The binder covers a patch of strand, loop and helix on the molybdopterin synthase sulfur carrier subunit from Vulcanimicrobiota bacterium, along with part of its proline-rich C-terminal tail. The binder is a nanobody, and both chains are numbered sequentially, not by an antibody scheme. Everything said here about structures and binding is predicted by computation, not measured.

Target: MRRISSDEAHGFPPDVWYMLEPNMKVTVRFFASHREATGCASYGADVPHGACAADVLSQLCETFPRLQPLAHNAAFAINQTQVAPASPLHDGDELAVLPPMAGG

Starting binder: QVQLQESGGGLVQAGGSLRLSCAASGSTSLIEGMGWYRQAPGKQREFVAISLFRDTIYAGSVKGRFTISRDNAKNTVYLQMNSLEPEDTAVYYCNVLRNDVQYWGQGTQVTVSA

Modelled complex:
Amino acid sequence: MRRISSDEAHGFPPDVWYMLEPNMKVTVRFFASHREATGCASYGADVPHGACAADVLSQLCETFPRLQPLAHNAAFAINQTQVAPASPLHDGDELAVLPPMAGG
Amino acid sequence: QVQLQESGGGLVQAGGSLRLSCAASGSTSLIEGMGWYRQAPGKQREFVAISLFRDTIYAGSVKGRFTISRDNAKNTVYLQMNSLEPEDTAVYYCNVLRNDVQYWGQGTQVTVSA
């Protein structure tokens, strides 16, 4: 549920909705097999506040079912820096979904 | 069927610079990405940087100090390494991503002395 601070919400009846920006906007970039699976190099995603890189990919698997087998081993970058899958995103970030990057 | 040859490694003092090169030969059509990994003694190989189409991606530890670039006509990737630190000492491996397959070079030693 989106929230307005209590100071800014005065005057609402007790059962009125709290309205916040529901999602943050991230640009997702796809490469290699992820690009084939989605049919696009770039995708604008609306994702819940607090989502991490792995959460975004999990959400995108619903939109692009062919990502499902590729999701477990994906690597990630946020704004051109490699990050762990649990790394948090912020509004306006660019998330790159990369093939597995294990060196062995 | 991709062969990779790295060059440009060596010994440098901390604060110095080196430029690595890697030329790809063989079946080089449709190379998706060219990049670099490194492995220090006793450590796992770690990602350094990659050029994917028009994007570049860096490990956080090298961003701002290293610059990757690519000459597609020569199928060659470069790594300009500035402000080198002793922690950058490692064997640097060229990596090519083609058809979801990674190809690896033999490696070139970079040693940064204090």

At the start, the binder's CDR2 lies against target R29, F31, A77, Q80, Q82 and L98. CDR1 touches target A32, CDR3 meets S33 and P99, and the framework reaches N79, T81, Q82 and M101. Each variant is compared with its parent, the best design so far. All changes are in the binder.

L52S replaces a CDR2 leucine that rests against target F31. The variant is predicted to engage the target far less strongly than the parent does. No reliable bound arrangement emerges, probably because serine is too small and polar to cover the aromatic ring. L52 stays.

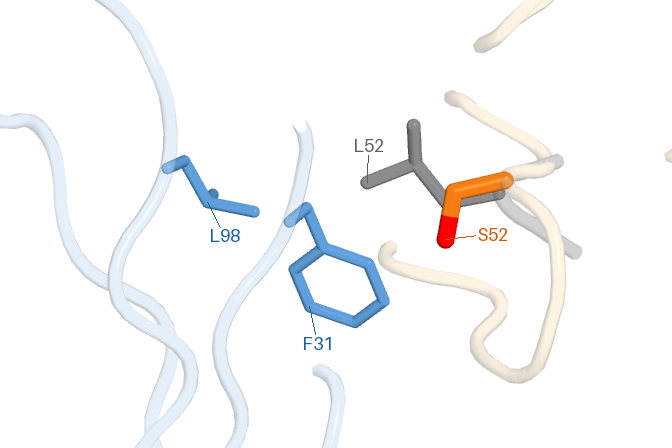
L52S laid onto the parent's pose near target F31 and L98, with the old side chain gray, the new one orange and target residues blue. Only one of the repeated predictions is pictured each time, with dashes for its possible hydrogen bonds; only those that persist from model to model count as bonds in the text.

I57H changes the CDR2 isoleucine that nestles among target A77, Q80 and L98. Predicted binding after I57H is much weaker, and the change is dropped. The model finds no convincing placement for the binder, which suggests that a flat, polar ring fits this partly hydrophobic spot poorly.

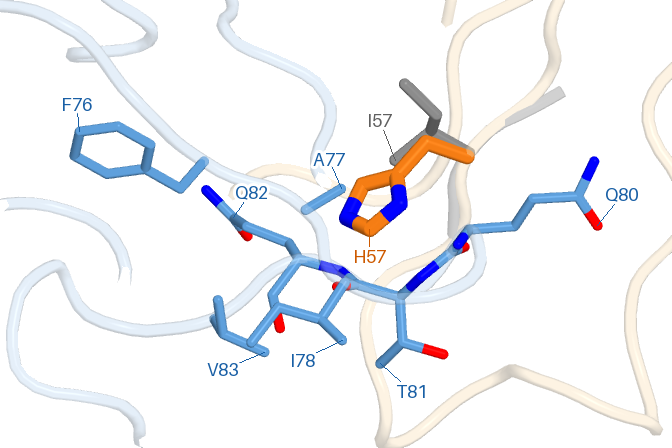
I57H overlaid on the parent's pose, with target A77, Q80, Q82 and their neighbors.

E32L swaps out a CDR1 glutamate that leans on target A32. The computed binding call is greatly weakened relative to the parent, so E32 is retained. The complex cannot be placed with confidence. Leucine would seem a natural partner for alanine, and the contacts do not account for the loss.

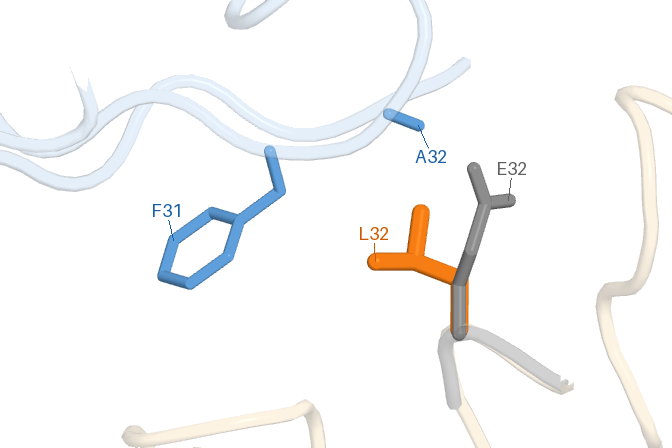
E32L superimposed on the parent's pose beside target F31 and A32.

Y58S removes the ring from a CDR2 residue whose backbone hydrogen-bonds to the backbones of target Q80 and Q82. What Y58S does to predicted binding is leave it about as is. Serine keeps those bonds, likely because they need no particular side chain. Elsewhere, binder Y37 gains a hydrogen bond to the target M101 backbone and touches G103, and binder D100 no longer sits near the like-charged target E36. The parent is kept.

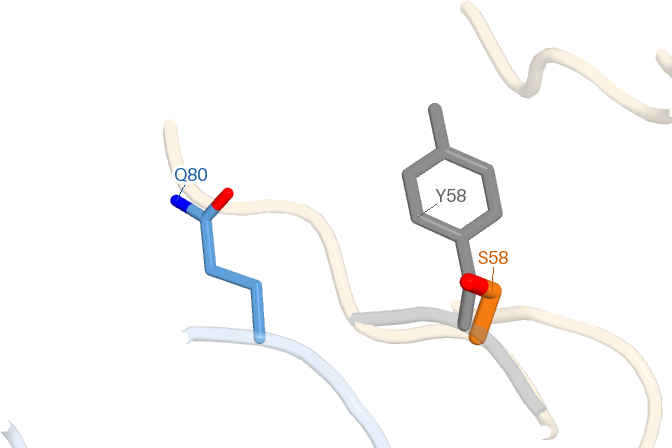
Y58S next to target Q80.

Q102H alters a CDR3 glutamine that only grazes target P100 and A102. When it comes to Q102H, modelled binding gets better. The histidine hydrogen-bonds to the backbone of target P100 and lies against A102. A stiffer ring that can also donate a hydrogen bond plausibly holds the tail better than a flexible amide. This variant becomes the parent.

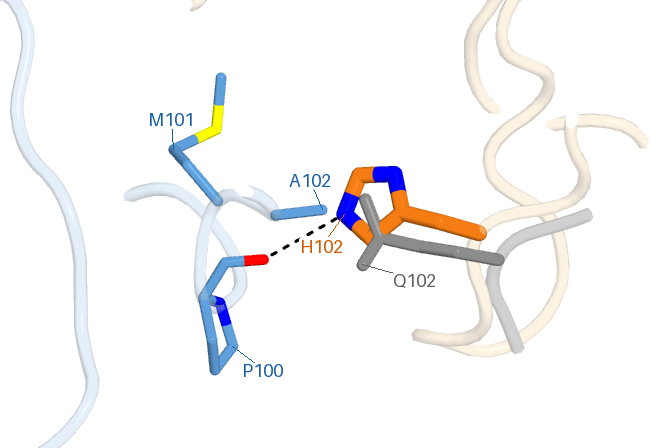
Q102H with target P100, M101 and A102.

I57S shrinks the isoleucine that now contacts target A77, Q80, Q82 and L98. The predicted verdict on I57S is sharply reduced binding. No dependable pose is found, presumably because serine leaves the space over target A77 and L98 unfilled. I57 stays.

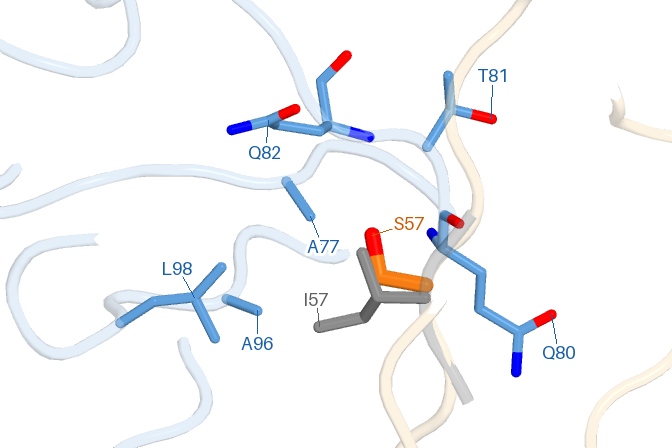
I57S laid onto the parent's pose, with target A77, Q80, Q82 and L98 among the residues drawn.

E32L is next made in the parent carrying H102, where the glutamate still rests on target A32. The variant is predicted to engage the target less strongly than the parent, and it is set aside. This time there is a pose, with leucine touching the same alanine. Two losses hint that the position prefers a polar or acidic residue, though no contact shows why.

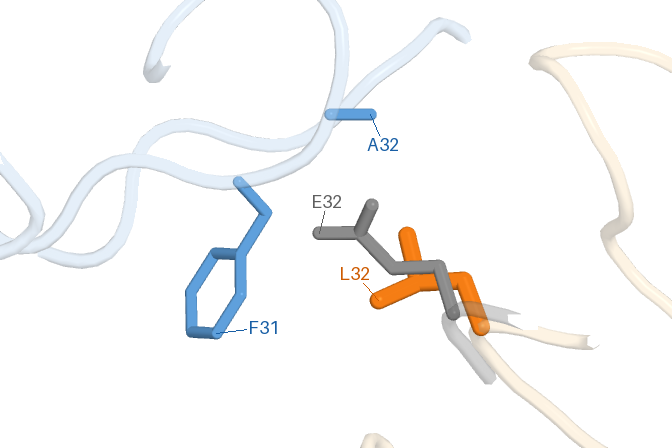
E32L beside target F31 and A32.

R54G deletes the side chain of a CDR2 arginine that has no consistent contact with the target. Computed binding after R54G is stronger. Glycine has no lasting contact either, so the interface gives no direct explanation. It may free the loop's backbone, or it may help by removing positive charge near target R29. The change is carried forward.

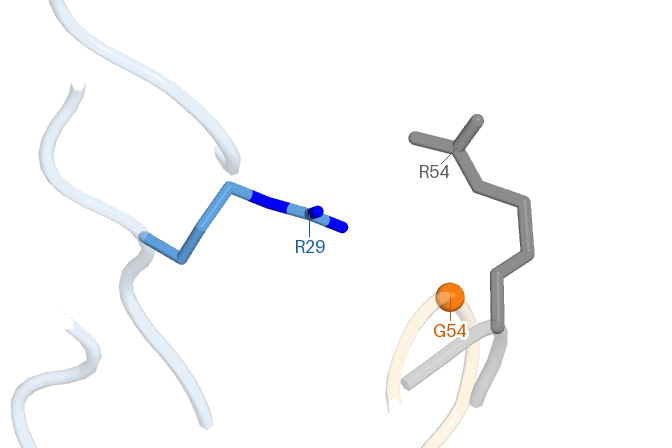
R54G near target R29.

D55G takes the side chain off the next CDR2 residue, which in this parent hydrogen-bonds to target Q80 and lies close to the similarly charged E94. The predicted binding call is improved relative to the parent. Glycine merely brushes target F31, but binder Y37 gains a hydrogen bond to the target A102 backbone, and the backbone of binder F53 gains one to target R35. Relief of charge repulsion and a more pliable loop probably outweigh the lost bond. G55 joins the parent.

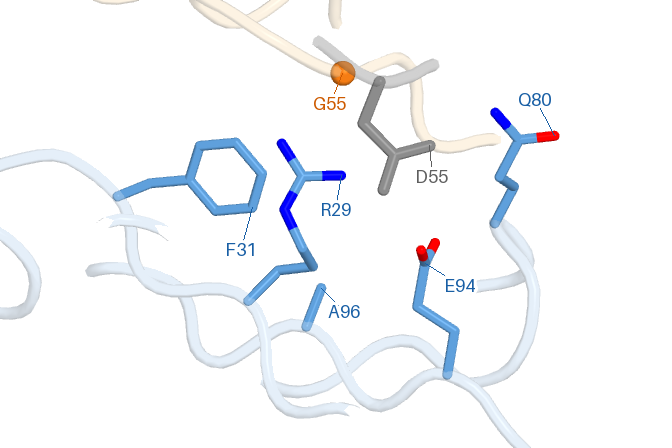
D55G with target R29, F31, Q80, E94 and A96.

F53D puts an acid in place of the CDR2 phenylalanine whose backbone bonds to target R35. What F53D does to modelled binding is strengthen it, and the change is kept. The backbone bond persists and no new contact appears in this model, although attraction between the carboxylate and the arginine is a reasonable explanation.

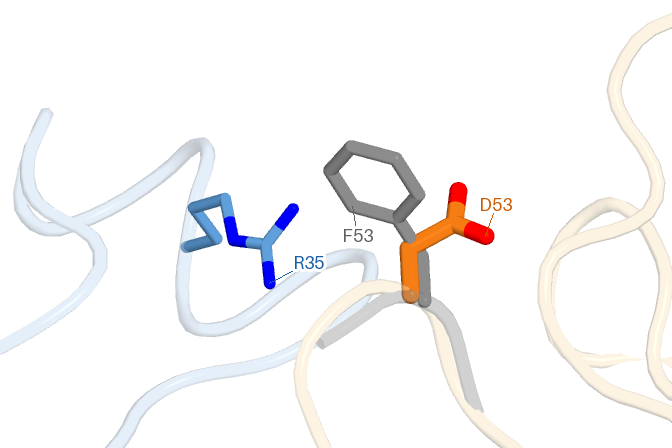
F53D beside target R35.

E32D and L97Y come together, shortening the CDR1 acid on target A32 and enlarging a CDR3 leucine on target P99. With this pair, predicted binding gets better. Both new residues keep the same partners, and binder L52 now reaches target P99 too. Aromatic rings often pack well on proline, and aspartate preserves the charge at 32, but neither change can be credited alone. Both pass into the parent.

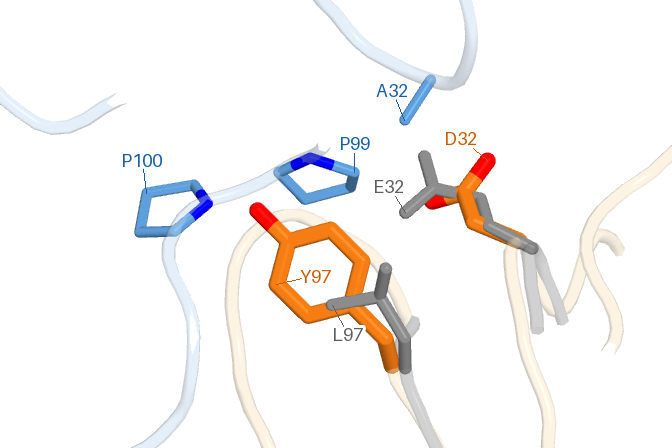
L97Y and E32D with target A32, P99 and P100.

Y58F removes only the hydroxyl from the residue that pairs with the backbones of target Q80 and Q82. The computed verdict on Y58F is essentially unchanged binding. The pairing survives, as it does with serine, again suggesting that the main chain does the work here. The parent keeps Y58.

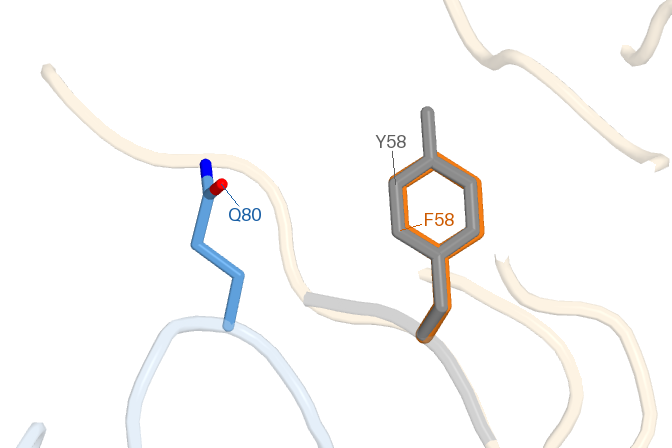
Y58F next to target Q80.

G54R and H102Q together restore two starting residues. In the parent, the G54 backbone now bonds to target R29, while H102 bonds to the target P100 backbone and rests on A102. The variant is predicted to engage the target far less strongly than the parent, and it is discarded. Arginine retains the backbone bond, but glutamine makes only glancing contact with the tail. Binder Y37 shifts from target A102 to M101 and G103, and binder L52 loses target P99. A looser hold on the tail may contribute, as may a positive charge beside target R29. The loss cannot be divided between the changes, though it agrees with their earlier separate results.

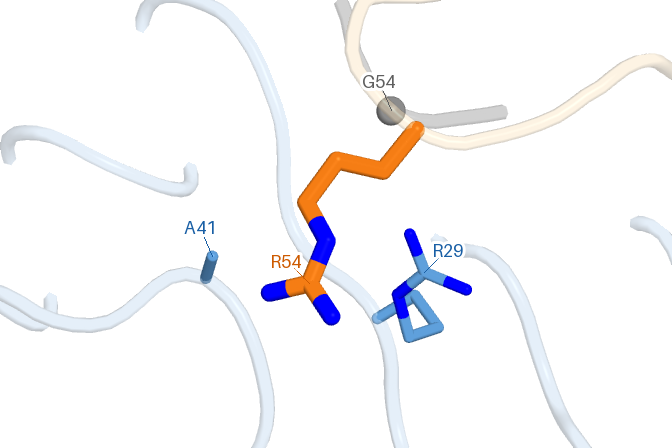
G54R with target R29 and A41.

I57L moves the branch point of the side chain that sits among target A77, Q80, Q82 and L98. Predicted binding after I57L is much weaker. Leucine keeps the other partners but loses target Q82, while binder L52 parts from target P99 and binder D100 loses its hydrogen bond to target S33. Since size and hydrophobicity are alike, shape is the likely cause, with a misfit here unsettling contacts further away. I57 is retained.

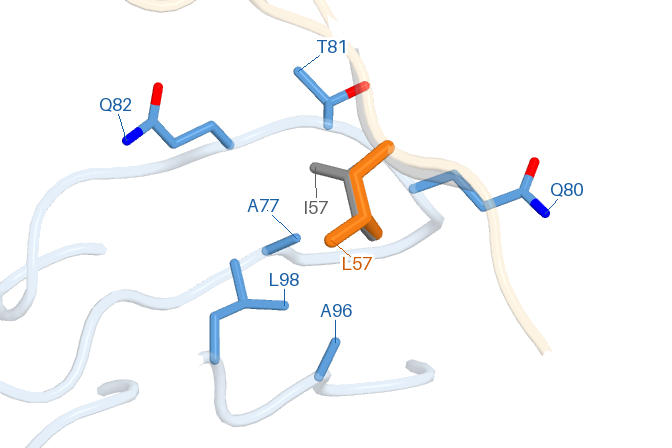
I57L with target A77, Q80, Q82, L98 and nearby residues.

I57V trims one carbon from that same isoleucine, with the same target neighbors. The modelled binding call is about unchanged relative to the parent, which stays in place. Valine gives up target Q80 but holds A77, Q82 and L98. Unlike histidine, serine and leucine, it shares isoleucine's branch at the beta carbon, which appears to be what this hydrophobic spot needs.

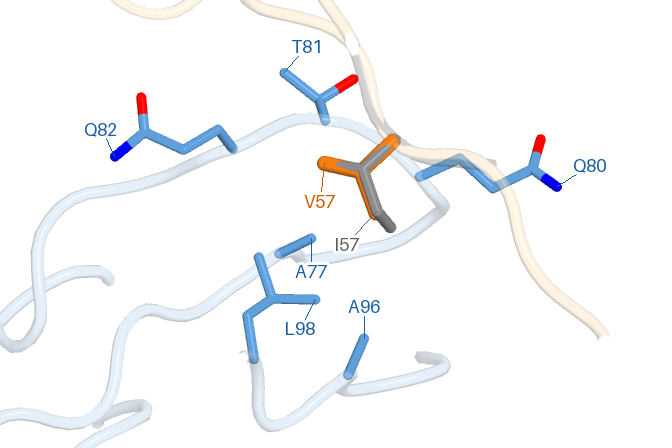
I57V with target A77, Q80, Q82, L98 and nearby residues.

D53Y and Y58P change two CDR2 positions at once. In the parent, D53 now forms a salt bridge with target R35 as well as its backbone bond, and Y58 pairs with the backbones of target Q80 and Q82. What the pair does to predicted binding is weaken it greatly, leaving no trustworthy pose. Tyrosine cannot form the salt bridge, and proline lacks the amide hydrogen used in backbone pairing, so either or both could be responsible. Neither is kept.

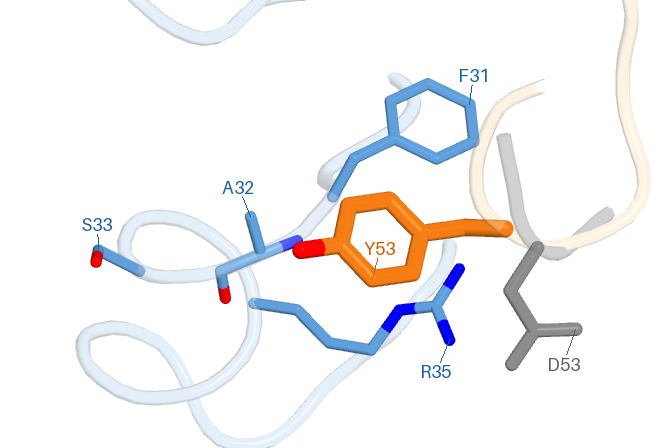
D53Y overlaid on the parent's pose near target F31, A32, S33 and R35.

The best design overall carries E32D, F53D, R54G, D55G, L97Y and Q102H. It is predicted to bind far better than the starting binder, and its interface is modelled with confidence.

Final binder: QVQLQESGGGLVQAGGSLRLSCAASGSTSLIDGMGWYRQAPGKQREFVAISLDGGTIYAGSVKGRFTISRDNAKNTVYLQMNSLEPEDTAVYYCNVYRNDVHYWGQGTQVTVSA

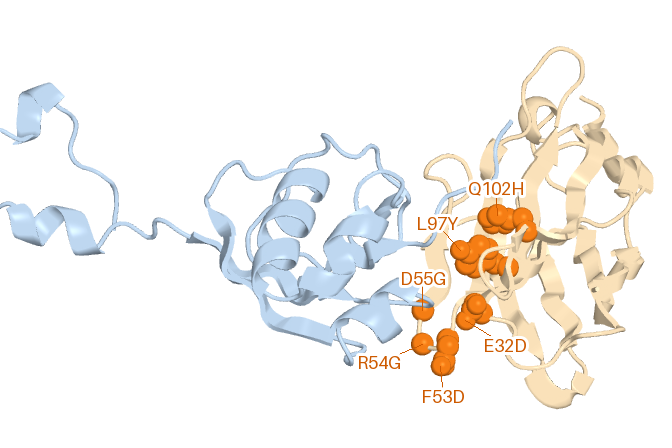
The whole final complex, with the target pale blue, the binder pale orange and side chains that differ from the start as orange spheres.

Against this target, the predictions favor a hydrophobic anchor in CDR2: leucine at binder position 52 over target F31 and P99, and isoleucine or valine at 57 against target A77, Q82 and L98. Position 58 accepts tyrosine, phenylalanine or serine, all of which keep the backbone pairing with target Q80 and Q82. Between the anchors, the models prefer aspartate at 53, facing target R35, and glycines at 54 and 55, near target R29 and E94.

Along the target's tail, they favor histidine at binder position 102, bonded to the target P100 backbone. Tyrosine at 97 on target P99 and aspartate at 32 on target A32 are supported only as a pair. Binder Y37, R45, F47 and W104 also line the tail, K63 bonds to target N79 and T81, and D100 bonds to target S33, but none of these is tested by a change.

The predictions argue against serine at binder position 52, against histidine, serine or leucine at 57, against leucine at 32, and against arginine at 54 or aspartate at 55. Tyrosine at 53 and proline at 58 are also best avoided, though the evidence covers them only in combination.